Biochemist: The target is Protein LURP-one-related 7 from Arabidopsis thaliana: MADSETPYHPDPEDLRRIPVDLFASKKLPGLSSGDLGFADSSEHLVFILRKSSSSLKSLLDSSGVPLFSISRLHNGVWELHKGDVEKRKDLVLTVKRTSKRFSKTESEVSFAGESSENLVIKGVPFQKSCTIYSQDSIVAQTSLMYKLRQIYVGRSKFRLTIFPGSIDHSLVVAMVAIFLQG

The starting nanobody is: ELQLVESGGGLVQAGGSLTVSCAASGRTFFDYAMGWSRQAPGKERELVAGVTEAQSTYYADTVKGRFTISRDNAKNTLYLQMNSLKPEDTAMYYCAADKWFGSFGEDYFNYWGQGTQVTVSG

All structures and binding effects discussed here are computed, not measured.

Numbering straight along each chain, the first replacement is F101W, in the nanobody's CDR3. How does it fare?

Structural biologist: It ranks far worse, so the start remains our baseline. F101 nestles among the target's L36, K128, F158, A177, L180 and Q181, whereas the tryptophan variant cannot be placed reliably. This largely hydrophobic pocket probably lacks room for a double ring.

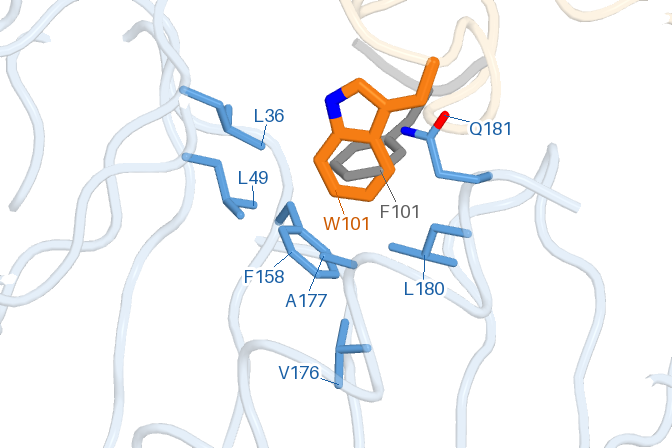
F101W near target L36, F158, A177 and L180, with the old side chain gray, the new one orange and target residues blue. Dashes in these pictures mark polar contacts in a single prediction; the text goes by what most predictions agree on, which may be fewer bonds.

Biochemist: What about F104S, further along CDR3?

Structural biologist: That is predicted to boost binding greatly, and it becomes the baseline. F104 lies against target L144 and Y146, while serine only grazes target Q127. F101 loses some pocket contacts, but CDR2 gains others: A54 reaches target W78 and R97, and T57 hydrogen-bonds to the backbone of target F102. Removing the ring may let the whole nanobody settle more favorably.

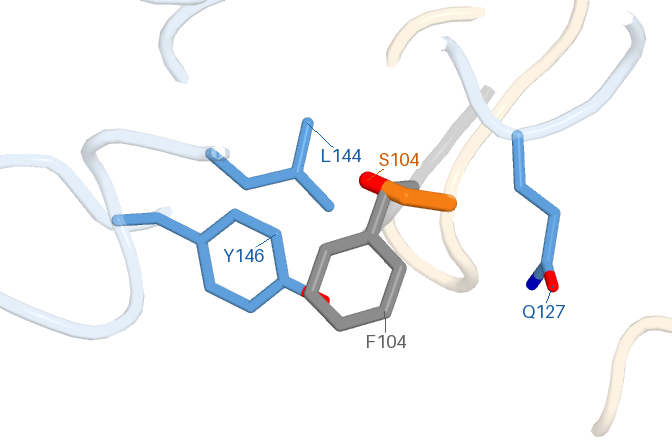
F104S with target Q127, L144 and Y146.

Biochemist: How does G50K in CDR2 turn out?

Structural biologist: By the model, it is far less likely to bind, and it is dropped. G50 just brushes target F126, and with lysine no dependable arrangement emerges. A long, charged chain plausibly fits poorly so near that aromatic ring.

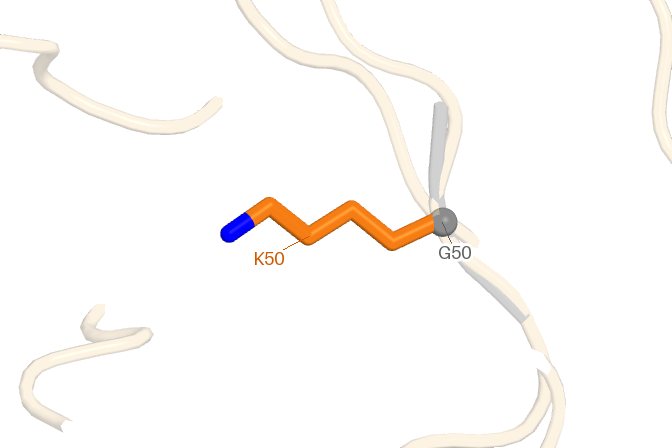
G50K, with the old binder overlaid on the new pose.

Biochemist: And D31N, in CDR1?

Structural biologist: It is predicted to be harmless but no real help, so D31 stays. Aspartate rests against target S54 and hydrogen-bonds through its backbone to target K51; asparagine both touches and hydrogen-bonds to K51. The nanobody shifts, bringing its F30 against that lysine but breaking the salt bridge from its E53 to target K57. The gains and losses may cancel.

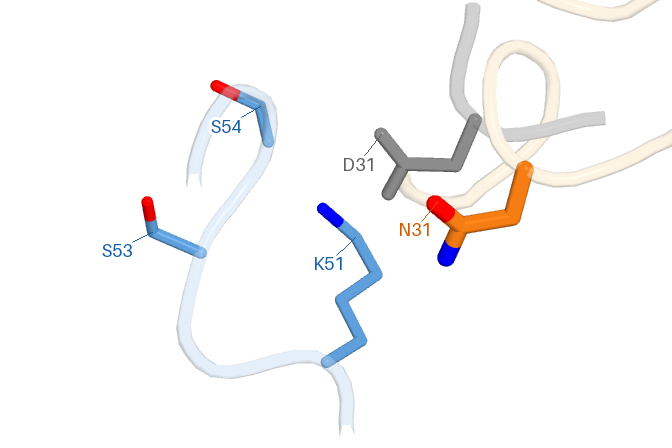
D31N beside target K51, S53 and S54.

Biochemist: What does A54S do in CDR2?

Structural biologist: It is predicted to destabilize the complex severely and is not kept. Alanine sits against target W78 and G182, with backbone hydrogen bonds to target R97 and Q181. Serine adds bonds to the target backbone at G76 and G182 but gives up W78 and Q181. The binder's neighboring T52 and S56 also lose hydrogen bonds, so the hydroxyl seems to find partners at the loop's expense.

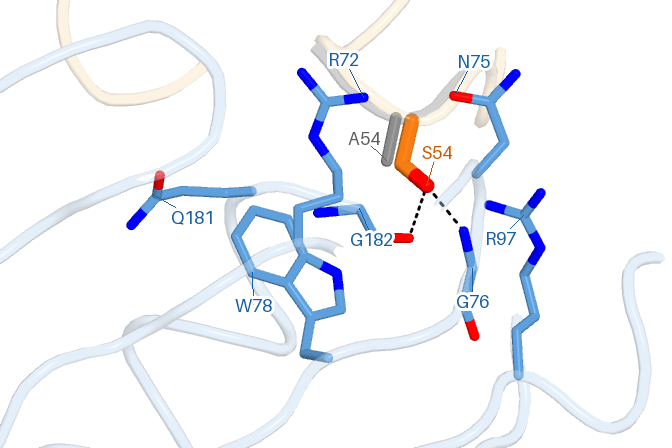
A54S among target G76, W78, R97, Q181 and G182.

Biochemist: Back in CDR3, what happens with S104G?

Structural biologist: The design ranks much worse, so serine stays. Its faint contact with target Q127 doesn't explain why the glycine variant has no convincing placement. Perhaps glycine leaves the loop too flexible.

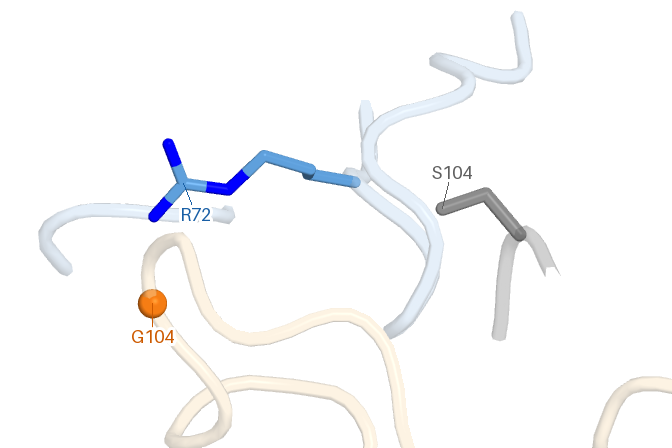
S104G and target R72, with the old binder overlaid on the new pose.

Biochemist: How does the round with A54T go?

Structural biologist: Threonine is predicted to be very harmful, and the baseline holds. It leans on target R72 and hydrogen-bonds to the target backbone at Q181 and G182, but alanine's contacts with target W78 and R97 disappear. The binder's framework L47 also leaves target F126. A branched side chain may push this loop out of position.

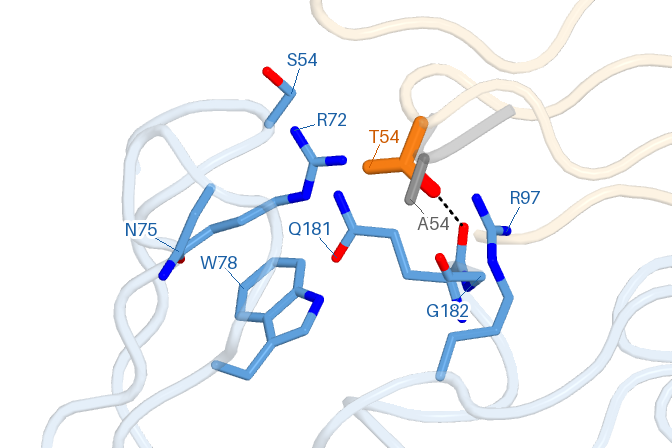
A54T with target R72, W78, R97, Q181 and G182.

Biochemist: And A54G?

Structural biologist: That ranks better and is carried forward. Glycine gives up alanine's packing against target W78 and G182 yet keeps the backbone bonds to target R97 and Q181. In CDR1, F30 and D31 now meet target S55. I infer that the backbone matters most at binder position 54, and that it sits more easily without a side chain.

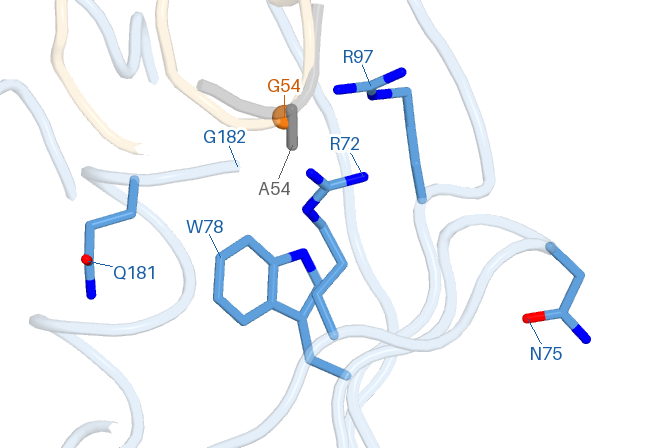
A54G near target W78, R97, Q181 and G182.

Biochemist: What comes of pairing G54N in CDR2 with N110E in CDR3?

Structural biologist: Together they are predicted to diminish binding, so neither is kept. N54 retains glycine's backbone bonds and adds contacts with target R72 and G182. E110 turns a hydrogen bond with target K26 into a salt bridge. However, the binder's D31 loses its salt bridge to target K51, and CDR1 loses contacts with target S55. Those losses may outweigh the local gains, though neither replacement can be blamed alone.

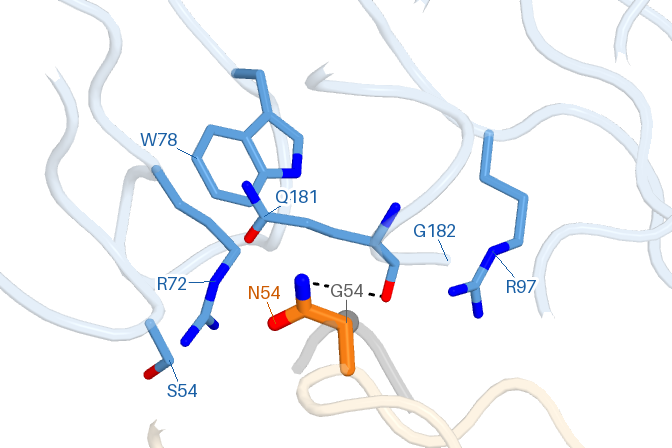
G54N among target R72, R97, Q181 and G182.

Biochemist: What about F101Y with N110K, both in CDR3?

Structural biologist: That variant is much less likely to bind, by the model, and is set aside. In the baseline, F101 fills its pocket and N110 hydrogen-bonds to target K26; afterward, the nanobody's position is uncertain. Tyrosine could force a hydroxyl into greasy surroundings, and lysine could repel K26, but this round cannot separate the two.

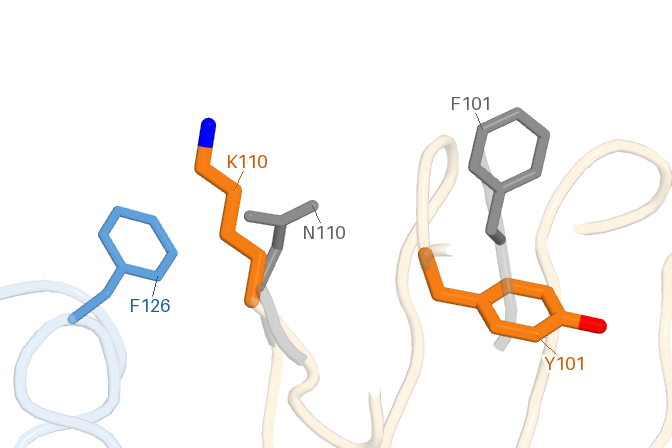
F101Y and N110K with target F126, the old binder overlaid on the new pose.

Biochemist: And E106Y with N110D, in the same loop?

Structural biologist: The pair is predicted to stabilize the complex and joins the baseline. E106 has no lasting partner, whereas tyrosine lies against target Y146. D110 makes a salt bridge to target K26 in place of asparagine's hydrogen bond. The binder's S104 also reaches target L144 and its D107 pairs with target K128, while its Y108 lets go of target K26 and S156. Aromatic packing and charge pairing may both contribute, in unknown shares.

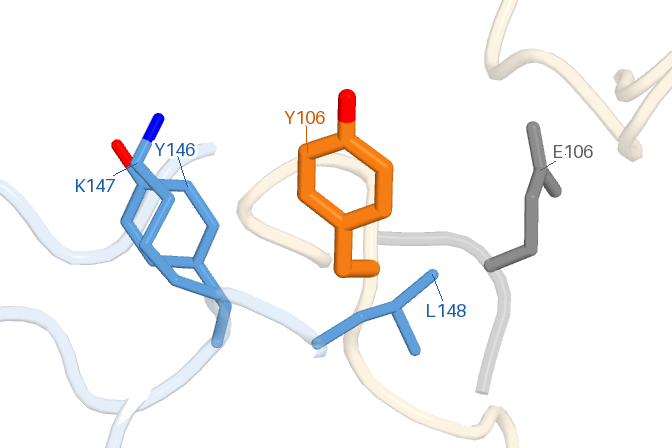
E106Y near target Y146, K147 and L148, with the old binder overlaid on the new pose.

Biochemist: How does the neighboring replacement D107V compare?

Structural biologist: It ranks about the same, so aspartate remains. Valine loses the salt bridge to target K128 and finds no regular partner. Meanwhile, the backbone of binder G102 bonds to that lysine, and binder D98 bonds to target S156. These may compensate, which suggests the salt bridge is dispensable.

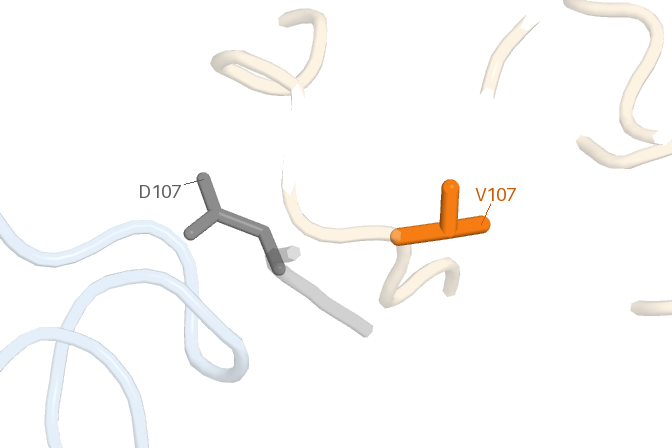
D107V, with the old binder overlaid on the new pose.

Biochemist: What is the effect of G102W, also in CDR3?

Structural biologist: It is predicted to diminish binding sharply, and glycine is retained. G102 only skims target F126 and K128. Tryptophan presses against F126, but over in CDR1, F30 leaves target S55 and D31 loses its salt bridge to target K51. The added bulk probably levers the nanobody away from those partners.

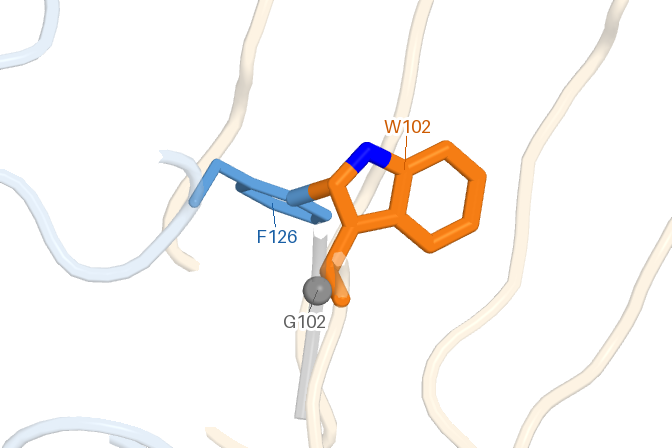
G102W beside target F126.

Biochemist: And D107F?

Structural biologist: It ranks far worse and is discarded. Where aspartate pairs with target K128, phenylalanine leaves no trustworthy model of the complex. Valine loses the same salt bridge without penalty, so the large ring is a likelier cause than the missing charge.

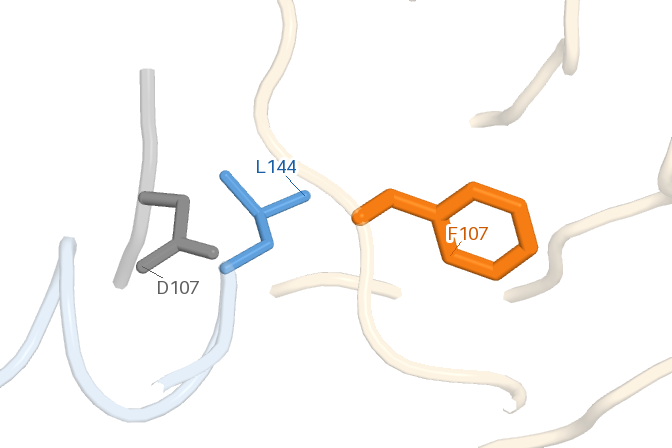
D107F and target L144, with the old binder overlaid on the new pose.

Biochemist: Which design comes out best overall?

Structural biologist: The one carrying A54G, F104S, E106Y and N110D. It ranks far better than the start, and its interface is predicted with confidence. Its sequence is: ELQLVESGGGLVQAGGSLTVSCAASGRTFFDYAMGWSRQAPGKERELVAGVTEGQSTYYADTVKGRFTISRDNAKNTLYLQMNSLKPEDTAMYYCAADKWFGSSGYDYFDYWGQGTQVTVSG

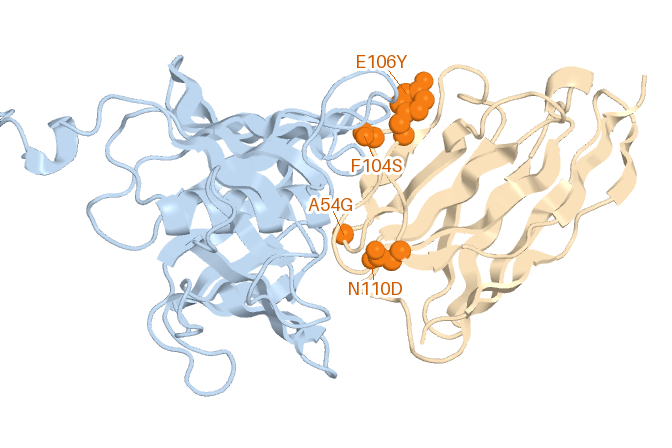
The whole final complex, with the target pale blue, the binder pale orange and side chains that differ from the start as orange spheres.

Biochemist: So what does this target want from a binder?

Structural biologist: The predictions favor an aromatic center, with binder W100 against target L36, L49, R50 and K51, and phenylalanine at binder position 101 in the pocket lined by target L36, F158 and L180. The binder's L47, T52, Y58 and F109 gather around target F126. Acidic binder residues meet the target's basic ones: D31 with K51, E53 with K57 and R72, and D98 and D110 with K26. Many of these positions are never varied, so their roles rest on modelled contacts, and the charges at binder positions 31 and 107 appear optional.

In the binder's loops, the predictions prefer glycine at 50, 54 and 102, serine over phenylalanine or glycine at 104, and tyrosine at 106 together with aspartate at 110. They disfavor lysine at 50, serine or threonine at 54, tryptophan at 101 or 102, and phenylalanine at 107. A new local contact is expected to help little if it unseats the other loops.